# Walking an antibody across an HNH domain-containing protein from a tailed phage

The target is an HNH domain-containing protein from an unclassified member of Caudoviricetes, and the binder is an antibody Fv, a heavy-chain and a light-chain variable domain. HNH domains are best known from nucleases. Both the structures and the binding outcomes described here are calculated estimates, and only experiments could confirm them.

Target sequence: MKMEAIKIETLEEYFIVRNRGIEPLFHYNELELDHDLRIELQNKMFSNYLFGEEDIQAANNRFFRFVWDHKSHYCEECLKPLGDQFAAIYCSHILSRGAYPDMAHDPRNINLLCPACHAEWENGIRSRMLIYPKNKKIIYKLKKEYGKF

Starting design: VH: QVQLVQSGAEVKKPGSSVKVSCKASGGTFSNFAISWVRQAPGQGLEWMGGIIPYEGTTNYAQKFQGRVTITADESTSTAYMELSSLRSEDTAVYYCAREHAVYDPFVPFSTGFIVIWGQGTTVTVSS VL: QSALTQPASVSASPGQSITISCTGTSSDIGNNDSVSWYQQHPGKAPKLLIFDVSFRLSGVSHRFSGSKSGNTASLTISGLQAEDEADYYCASLGSNDIFVFGTGTKVTVL

Co-folded model of the target and the binder:
């Protein structure tokens, strides 16, 4: 069978292709998205320029909305429904925006969590949370990719 | 508290089919992988297959491929397992079980494990 | 898909420690941290003890611990108690989302 790398030009295309519903082609051809392209696509998708000015709050809201629109609306920790109404409180940064601002708009860096579980990740004992093993793997991948080692 | 409540015991003849239901109560259904696991008398646990109801994506153990059909109805929060061409060795307790795996398209690597088990449904196949 | 290999039975006296092995392939265990352990008392559904090799579910006694080395995962029960008499199963979830259970181990408290 024909097996060729897939060219990705947008973050939306990137995440759609990596969705579990992808065609058999993607099972044989892993996508590679270098770091610089990832940053450029994130800037293109989220940090703009609506009305001719950079608006960091608007960019953050667009990013959280993008994540919300593409992820299941359940708390990833306690599995309770979050409902259909978006709210920024549900979007929990795995690596904080304050410490890792360059990862602030990487959708891999977001858990959807109810407010209680969001607070537990920020202020509680992370190693007791069910998401912790997966989040450790995400943290390692993000830090390696962003050169924080 | 989320519970999985299964349909009642069944007695079946060889060659027939059985359809076991698994209703999620006290919580949500759609984005959690549901597994079906059976256990013959005095035997170990055997994974049969699973479904992610939101995607409709199913995976089946090779042993059951072609005989098992797993479906889900989001409107009733119910998963179903149908096993056809029943034989006496299909006599077992059938469990539905909920994995702790909320689908994340941005980080698709698997980290699932089974958190909640149904009470089990005894299926007896006798001639 | 071959089941993960566990010893059929293990026994020890109260207060002793036991270790249950679970052996698979590199894709089952060696290169895969999605390994979990379940306890099943007679007539009951299984319950989760350990996930991702070594992480204890909240409420599970610290007497239970998990580890792995190479293609073998291990469950250790220290300070064995009568209520630990049960069947124990490991499981792994592969990258293709196929679950594989171990053959099961009957623990007897003497």
């Amino acid at each position: 069978m024909k097996m060729e790398a897939i060219k990705i030009e947008t973050l939306e295309e990137y995440f759609i292709v990596r969705n579990r519903g992808i065609e058999p082609l993607f099972h044989y051809n892993e996508l590679e998205l270098d770091h610089d392209l990832r940053i450029e696509l994130q800037n293109k998708m989220f940090s703009n320029y609506l009305f001719g000015e950079e608006d960091i709050q608007a960019a953050n809201n667009r990013f959280f909305r993008f994540v919300w629109d593409h992820k299941s609306h359940y708390c990833e920790e306690c599995l309770k429904p979050l409902g259909d109404q978006f709210a920024a409180i549900y979007c929990s940064h795995i690596l904080s925006r304050g410490a890792y601002p360059d990862m602030a708009h990487d959708p891999r860096n977001i858990n959807l969590l109810c407010p209680a579980c969001h607070a537990e990740w920020e202020n509680g004992i992370r190693s007791r949370m069910l998401i912790y093993p997966k989040n450790k793997k995400i943290i390692y991948k993000l830090k390696k990719e962003y050169g924080k080692f | 508290q989320v519970q999985l409540v299964q349909s009642g015991a069944e007695v079946k003849k060889p060659g027939s089919s059985v359809k076991v239901s698994c209703k999620a109560s006290g919580g949500t259904f759609s984005n959690f992988a549901i597994s079906w696991v059976r256990q013959a008398p005095g035997q170990g646990l055997e994974w049969m297959g699973g479904i992610i109801p939101y995607e409709g994506t199913t995976n089946y153990a090779q042993k059951f491929q072609g005989r098992v059909t797993i479906t889900a109805d989001e409107s009733t929060s119910t998963a179903y397992m149908e096993l056809s061409s029943l034989r006496s060795e299909d006599t077992a307790v059938y469990y539905c079980a909920r994995e702790h795996a909320v689908y994340d398209p941005f980080v698709p690597f698997s980290t699932g494990f089974i958190v909640i088990w149904g009470q089990g449904t005894t299926v007896t196949v006798s001639s | 898909q071959s089941a993960l290999t566990q010893p059929a039975s293990v026994s020890a006296s109260p207060g002793q420690s036991i270790t249950i092995s679970c052996t698979g392939t590199s894709s089952d265990i060696g290169n895969n941290d999605s390994v979990s352990w379940y306890q099943q008392h007679p007539g009951k559904a299984p319950k989760l003890l350990i996930f991702d090799v070594s992480f204890r579910l909240s409420g599970v006694s610290h007497r239970f611990s998990g580890s792995k080395s190479g293609n073998t995962a291990s469950l250790t029960i220290s300070g064995l108690q009568a209520e630990d008499e049960a069947d124990y199963y490991c499981a792994s979830l592969g990258s293709n989302d196929i679950f594989v259970f171990g053959t099961g181990t009957k623990v007897t408290v003497l």

Residues are numbered sequentially along each chain shown, not by an antibody numbering scheme.

The starting design sat on a strongly basic patch of the target. Its long heavy-chain CDR-H3 did most of the work. Phe106 filled a pocket lined by the target's Phe15, Phe66, His70 and Pro107, while Asp104 formed a salt bridge with the target's Lys71. Val107 and Phe109 lay along the helix carrying Lys134, Lys137 and Ile138. CDR-H1 and His100 covered the loop from Ser72 to Leu79, and the light chain's Phe51, Asp52, Phe55 and Leu57 met the target around Leu130, Tyr132 and Pro133.

Each trial below was compared with the template, the best design so far. Mutations were carried forward only when predicted binding improved.

## Trial 1: heavy-chain H100M and T111E

His100 hydrogen-bonded to the backbone of the target's Glu76 and Glu77 and packed against Leu79 and Leu130. Thr111 lay against Lys134. With both mutations, predicted binding was reduced, and the template stayed as it was. Met100 kept the greasy contacts but lost both hydrogen bonds, as expected for a side chain with no polar hydrogen to offer, and this probably contributed. Glu111 still touched Lys134, so its share is unclear.

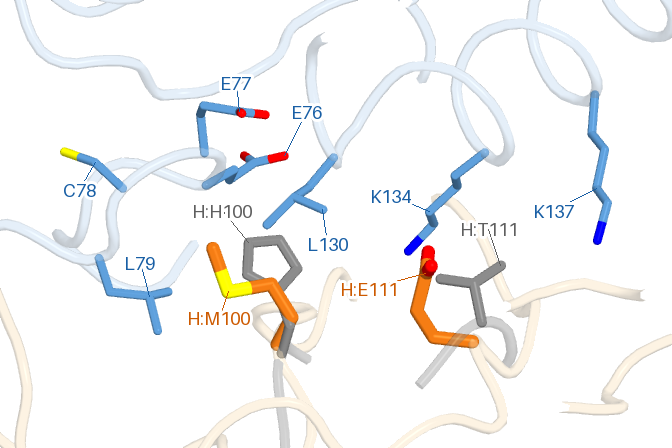
Heavy-chain H100M and T111E near the target's Glu76, Glu77, Leu130 and Lys134, with old side chains gray, new ones orange and target residues blue. These views use one predicted model apiece and draw its polar contacts as dashes; the text counts only contacts that most of the models share.

## Trial 2: heavy-chain D104H and F106S

Asp104 paired with the target's Lys71, although it also lay near the like-charged Glu76. Phe106 occupied the pocket around Phe15, Phe66 and His70. Predicted binding was strongly reduced, and neither mutation was kept. The model gave no trustworthy placement for this variant, so new contacts cannot be read. Serine is far too small to replace phenylalanine in a pocket, and histidine lacks aspartate's negative charge; either loss could be responsible.

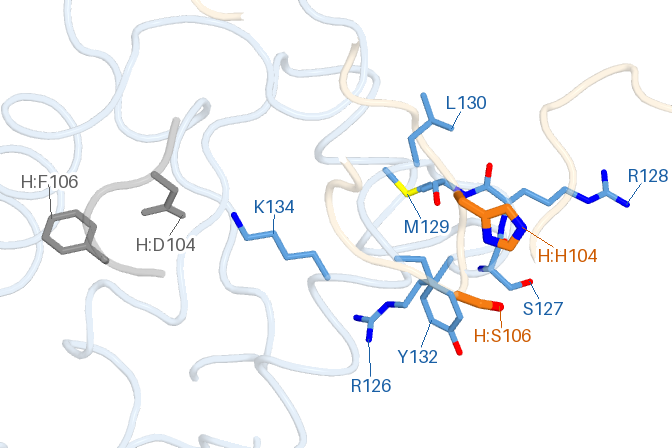
Heavy-chain D104H and F106S, laid onto the earlier design's pose, with target residues including Leu130, Tyr132 and Lys134.

## Trial 3: heavy-chain F32H and D104Y

Phe32, in CDR-H1, packed on the target's Leu79; Asp104 again held Lys71. The pair left predicted binding strongly reduced, so the template was retained. Once more the variant had no reliable pose. A plausible reason is that tyrosine, though large and polar, cannot supply the negative charge that faced Lys71, but the change at Phe32 may also have hurt.

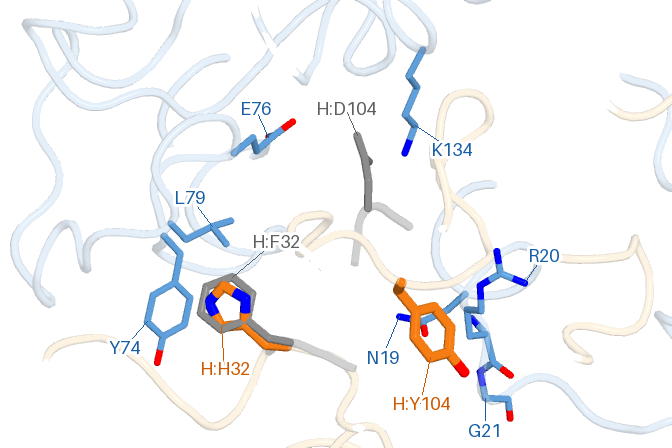
Heavy-chain F32H and D104Y, laid onto the earlier design's pose, with the target's Tyr74, Glu76, Leu79 and Lys134.

## Trial 4: heavy-chain D104N and light-chain D97F

Here Asp104, the partner of the target's Lys71, became its uncharged near-twin, while light-chain Asp97 had no steady contact to lose. Predicted binding was strongly reduced, and the template did not change. Asn104 only grazed Lys71, Phe97 found nothing to hold, and the antibody shifted, costing Asn31 its hydrogen bond to Ser72 and Val107 its contacts with Lys134. Because asparagine is nearly the same size as aspartate, the missing charge is the likeliest cause, though the light-chain mutation was not tested separately.

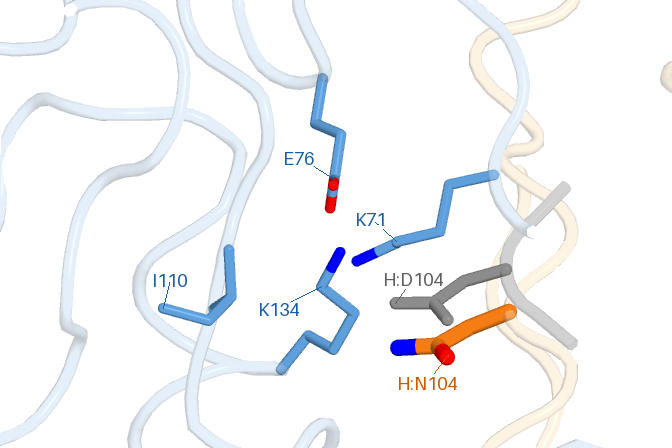
Heavy-chain D104N beside the target's Lys71, Glu76 and Lys134.

## Trial 5: heavy-chain V102L and Y103S

Val102 packed on the target's Glu76, and the neighboring Tyr103 made only glancing contact with Asn19 and Ser72. Predicted binding was reduced, leaving the template in place. Leu102 actually reached more of the target, touching Tyr74, Glu76 and Leu79, whereas Ser103 touched nothing steadily. Elsewhere, Asn31 lost its hydrogen bond to Ser72, Asp104 its packing on Lys71, and Val107 its backbone hydrogen bond to Lys134. Those losses may outweigh the extra greasy contact.

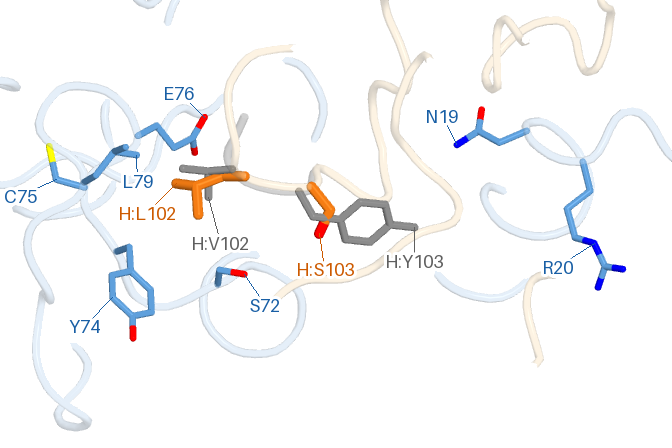
Heavy-chain V102L and Y103S near the target's Asn19, Ser72, Tyr74, Glu76 and Leu79.

## Trial 6: heavy-chain F32M and D104L

Both positions had been changed before: Phe32 rested on the target's Leu79, and Asp104 bridged to Lys71. With methionine and leucine in their places, predicted binding was strongly reduced, and the template carried on unaltered. No dependable pose emerged. Leucine is close to aspartate in size but uncharged and greasy, a poor match for a lysine, which probably mattered here.

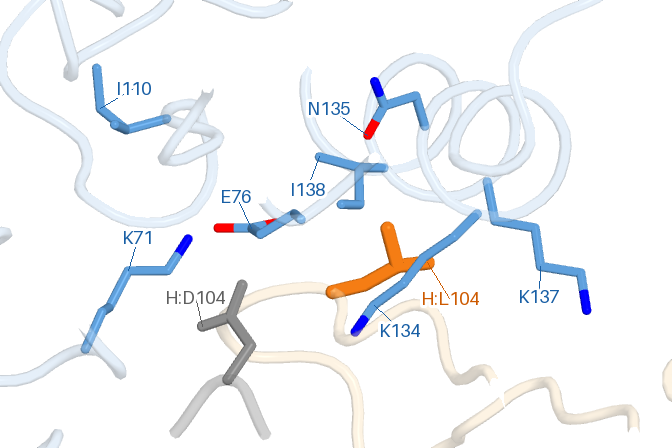
Heavy-chain D104L, laid onto the earlier design's pose, with the target's Lys71, Glu76, Lys134 and Lys137.

## Trial 7: heavy-chain Y103V and T111I

Tyr103 brushed the target's Asn19 and Ser72, and Thr111 packed on Lys134. The double mutant had reduced predicted binding and was set aside. Val103 made no steady contact, while Ile111 added Pro133 to its contact with Lys134. The pose moved: light-chain Asp52 gained a salt bridge with Lys137, but heavy-chain Val107 lost both its packing and its backbone hydrogen bond at Lys134. The gains apparently did not compensate, and the two mutations cannot be told apart.

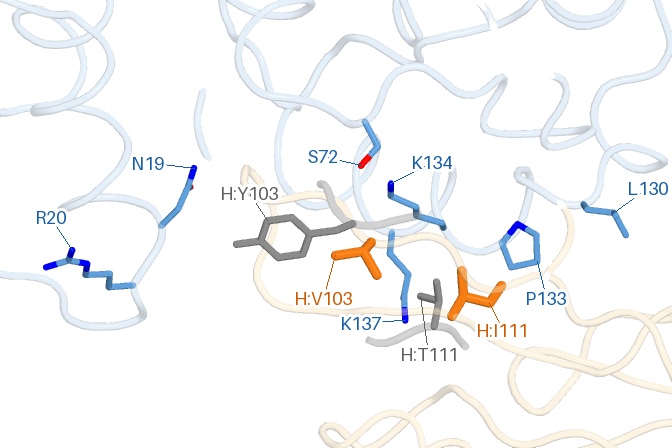
Heavy-chain Y103V and T111I near the target's Asn19, Ser72, Pro133, Lys134 and Lys137.

## Trial 8: heavy-chain Y103H and P105G

Tyr103 had its slight contacts with the target's Asn19 and Ser72, and Pro105 lightly touched Phe15, Asn19, His70 and Lys71. Predicted binding was strongly reduced, so the template remained. His103 now grazed Lys134, and Gly105 made a backbone hydrogen bond to Asn19. Against that, Val107 lost its backbone hydrogen bond to Lys134 and Phe109 its packing there. This weaker hold on Lys134 fits the result, but may not explain its size.

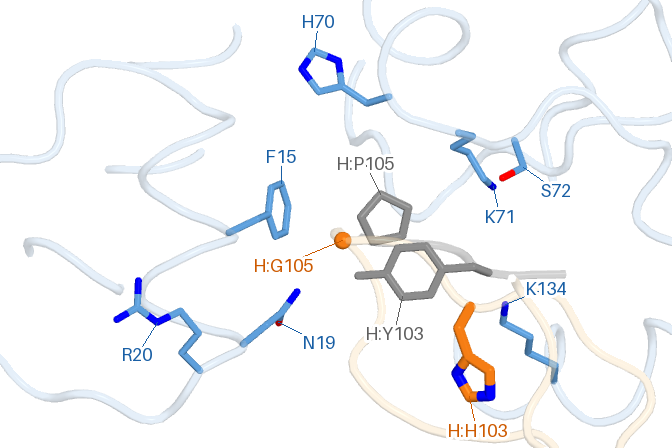
Heavy-chain Y103H and P105G near the target's Phe15, Asn19, His70, Ser72 and Lys134.

## Trial 9: heavy-chain A101Q and F113I

Ala101 had no steady contact, while Phe113 packed on the target's Leu130. Predicted binding was improved, and both mutations entered the template. Gln101 packed on Lys134, and Ile113 let go of Leu130. The pose shifted, and light-chain Ser34 gained a hydrogen bond to Lys137. Glutamine's longer, polar side chain suits a lysine-rich surface, which may have helped, but the two mutations were not separated.

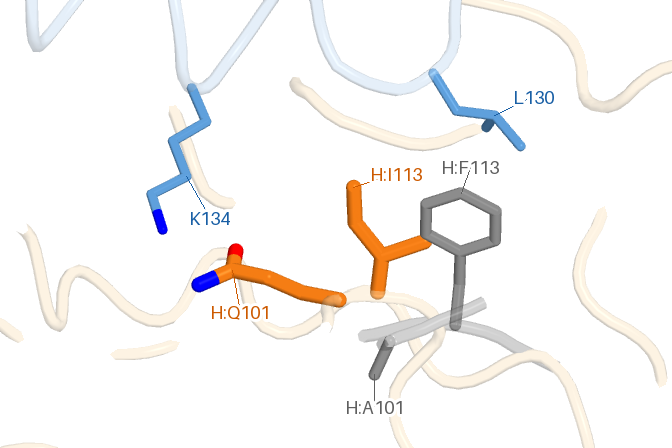
Heavy-chain A101Q and F113I near the target's Leu130 and Lys134.

## Trial 10: heavy-chain Y103D and P108V

In the new template, Tyr103 just reached the target's Ser72, and Pro108 had no steady contact. Predicted binding was strongly reduced, and the template held. Asp103 still only grazed Ser72, while Val108 packed on Asn19. Asp104 gained a salt bridge with Lys134, yet Val107 lost its backbone hydrogen bond to the same lysine. These contacts do not explain so large a drop.

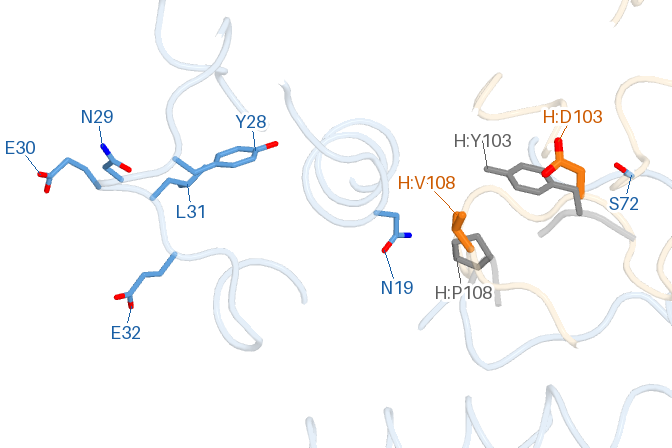
Heavy-chain Y103D and P108V near the target's Asn19, Glu30 and Ser72.

## Trial 11: heavy-chain F106P and F109Y

Phe106 filled the pocket formed by the target's Phe66, His70, Lys71, Pro107 and Arg108, and Phe109 packed on Lys134, Lys137 and Ile138. Predicted binding was strongly reduced, and both phenylalanines stayed. The variant could not be placed with confidence. Proline is smaller and has no aromatic ring, so a poorly filled pocket is a reasonable suspicion; the effect of Tyr109 remains unknown.

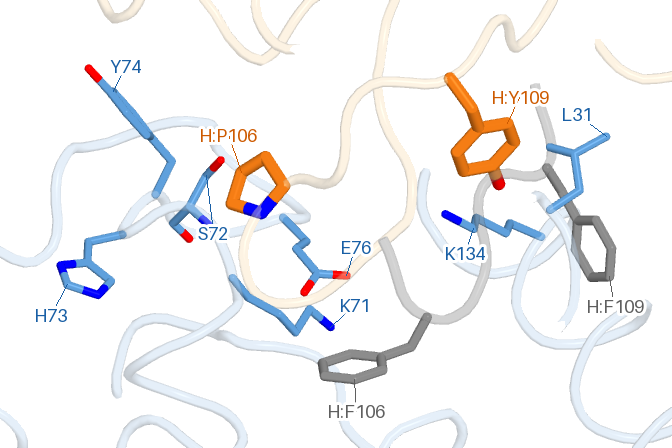
Heavy-chain F106P and F109Y, laid onto the earlier design's pose, with the target's Lys71, Tyr74, Glu76 and Lys134.

## Trial 12: light-chain F55Y and L57K

Phe55, in CDR-L2, packed on the target's Tyr132, and Leu57 barely met Leu130. Predicted binding was improved, and the template took up both mutations. Tyr55 kept Tyr132 and added Ser127, while Lys57 made no steady contact. Tyrosine retains the aromatic ring and adds a polar group, which likely suits this mixed surface, though the pair was not split.

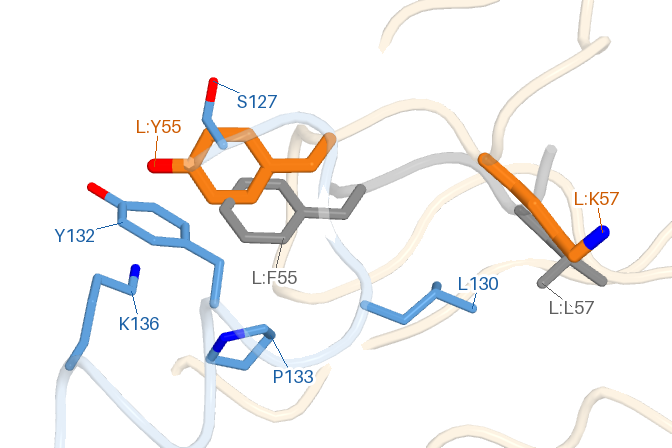
Light-chain F55Y and L57K near the target's Ser127, Leu130, Tyr132 and Lys136.

## Trial 13: heavy-chain P105F and I113F

Pro105 touched the target's His70 and Lys71 lightly, as Ile113 did Leu130 and Pro133. The second mutation restored the starting residue. Predicted binding was strongly reduced, and the template kept Pro105 and Ile113. Yet Phe105 packed on Phe15, Ile16 and His70 and made a backbone hydrogen bond to Asn19, and Phe113 packed on Leu130. Only Val102's contact with Tyr74 was lost, so the contacts do not explain the result.

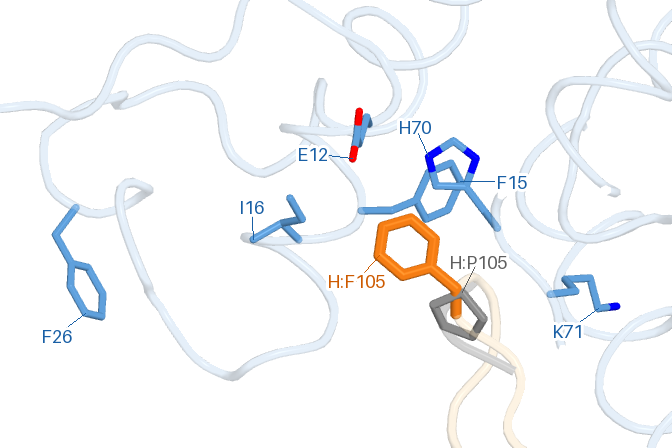
Heavy-chain P105F near the target's Phe15, Ile16, His70 and Lys71.

## Trial 14: heavy-chain F32Y and H100R

Phe32 packed on the target's Tyr74 and Leu79; His100 hydrogen-bonded to the backbone of Glu76 and Glu77 and packed nearby. Predicted binding was strongly reduced, and the template was left alone. Arg100 gained a salt bridge with Glu77 but kept only the hydrogen bond to Glu76, and Tyr32 retained Leu79 without Tyr74. Added charge evidently did not make up for these losses, although neither mutation can be blamed alone.

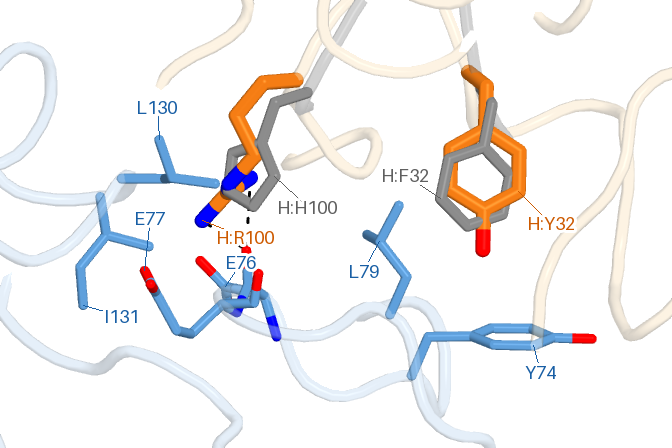
Heavy-chain F32Y and H100R near the target's Tyr74, Glu76, Glu77, Leu79 and Leu130.

## Trial 15: heavy-chain V102Q and F109L

Val102 packed on the target's Tyr74 and Glu76, and Phe109 on Lys134, Lys137 and Ile138. Predicted binding was improved, and both mutations were adopted. Gln102 hydrogen-bonded to Ser72 and to the backbone of Tyr74 and Cys75, and also packed on Leu79. Leu109 kept both lysines but gave up Ile138. Glutamine's polar side chain probably suited this loop better than valine, though Leu109 may have contributed.

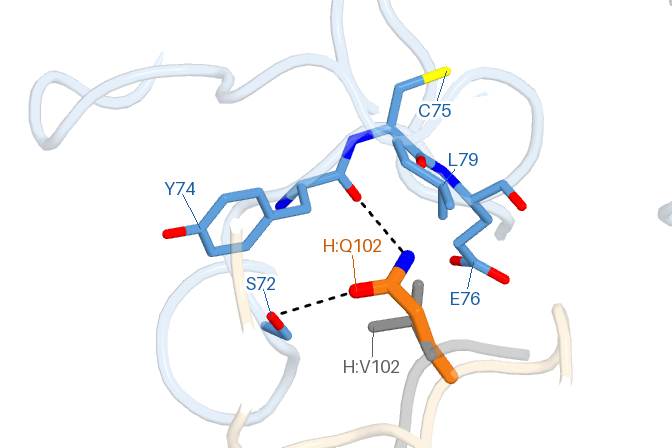
Heavy-chain V102Q near the target's Ser72, Tyr74, Cys75, Glu76 and Leu79.

## The final design and what this target wants

The template after Trial 15 was the best design overall, with predicted binding far improved over the start. It carried heavy-chain A101Q, V102Q, F109L and F113I, and light-chain F55Y and L57K.

Final design: VH: QVQLVQSGAEVKKPGSSVKVSCKASGGTFSNFAISWVRQAPGQGLEWMGGIIPYEGTTNYAQKFQGRVTITADESTSTAYMELSSLRSEDTAVYYCAREHQQYDPFVPLSTGIIVIWGQGTTVTVSS VL: QSALTQPASVSASPGQSITISCTGTSSDIGNNDSVSWYQQHPGKAPKLLIFDVSYRKSGVSHRFSGSKSGNTASLTISGLQAEDEADYYCASLGSNDIFVFGTGTKVTVL

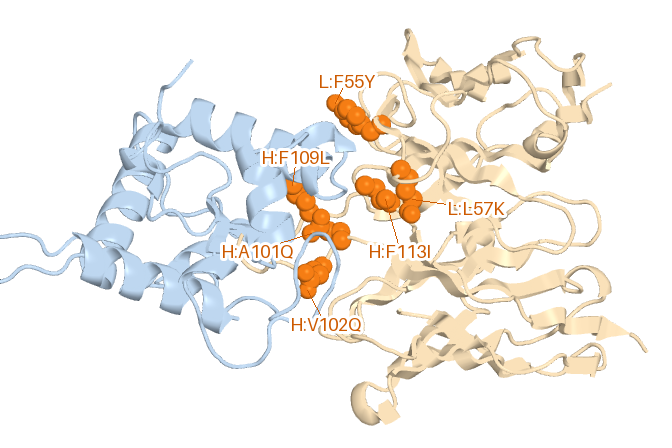
The whole final complex, target pale blue and binder pale orange, with side chains that differ from the start as orange spheres.

The predictions favor a heavy-chain CDR-H3 that answers the target's basic patch with a negative charge at position 104. Histidine, tyrosine, asparagine and leucine all fared badly there beside Lys71, always with a second mutation present. They also favor a large aromatic at 106 for the pocket around Phe66 and His70; serine and proline both failed, again in pairs.

Along the loop from Ser72 to Leu79, the predictions favor His100, whose hydrogen bonds neither methionine nor arginine fully kept, and Phe32, where every replacement tried coincided with a large loss. A polar, hydrogen-bonding glutamine at 102 looks better than a purely greasy leucine, with partner mutations clouding that comparison.

Near Lys134, glutamine at 101 and leucine at 109 appeared in improved designs, as did tyrosine at light-chain position 55. What to avoid is less certain: no change at Tyr103, Pro105 or Thr111 helped, but the contacts rarely say why. Trial 13 adds a caution, since more packing did not guarantee better predicted binding.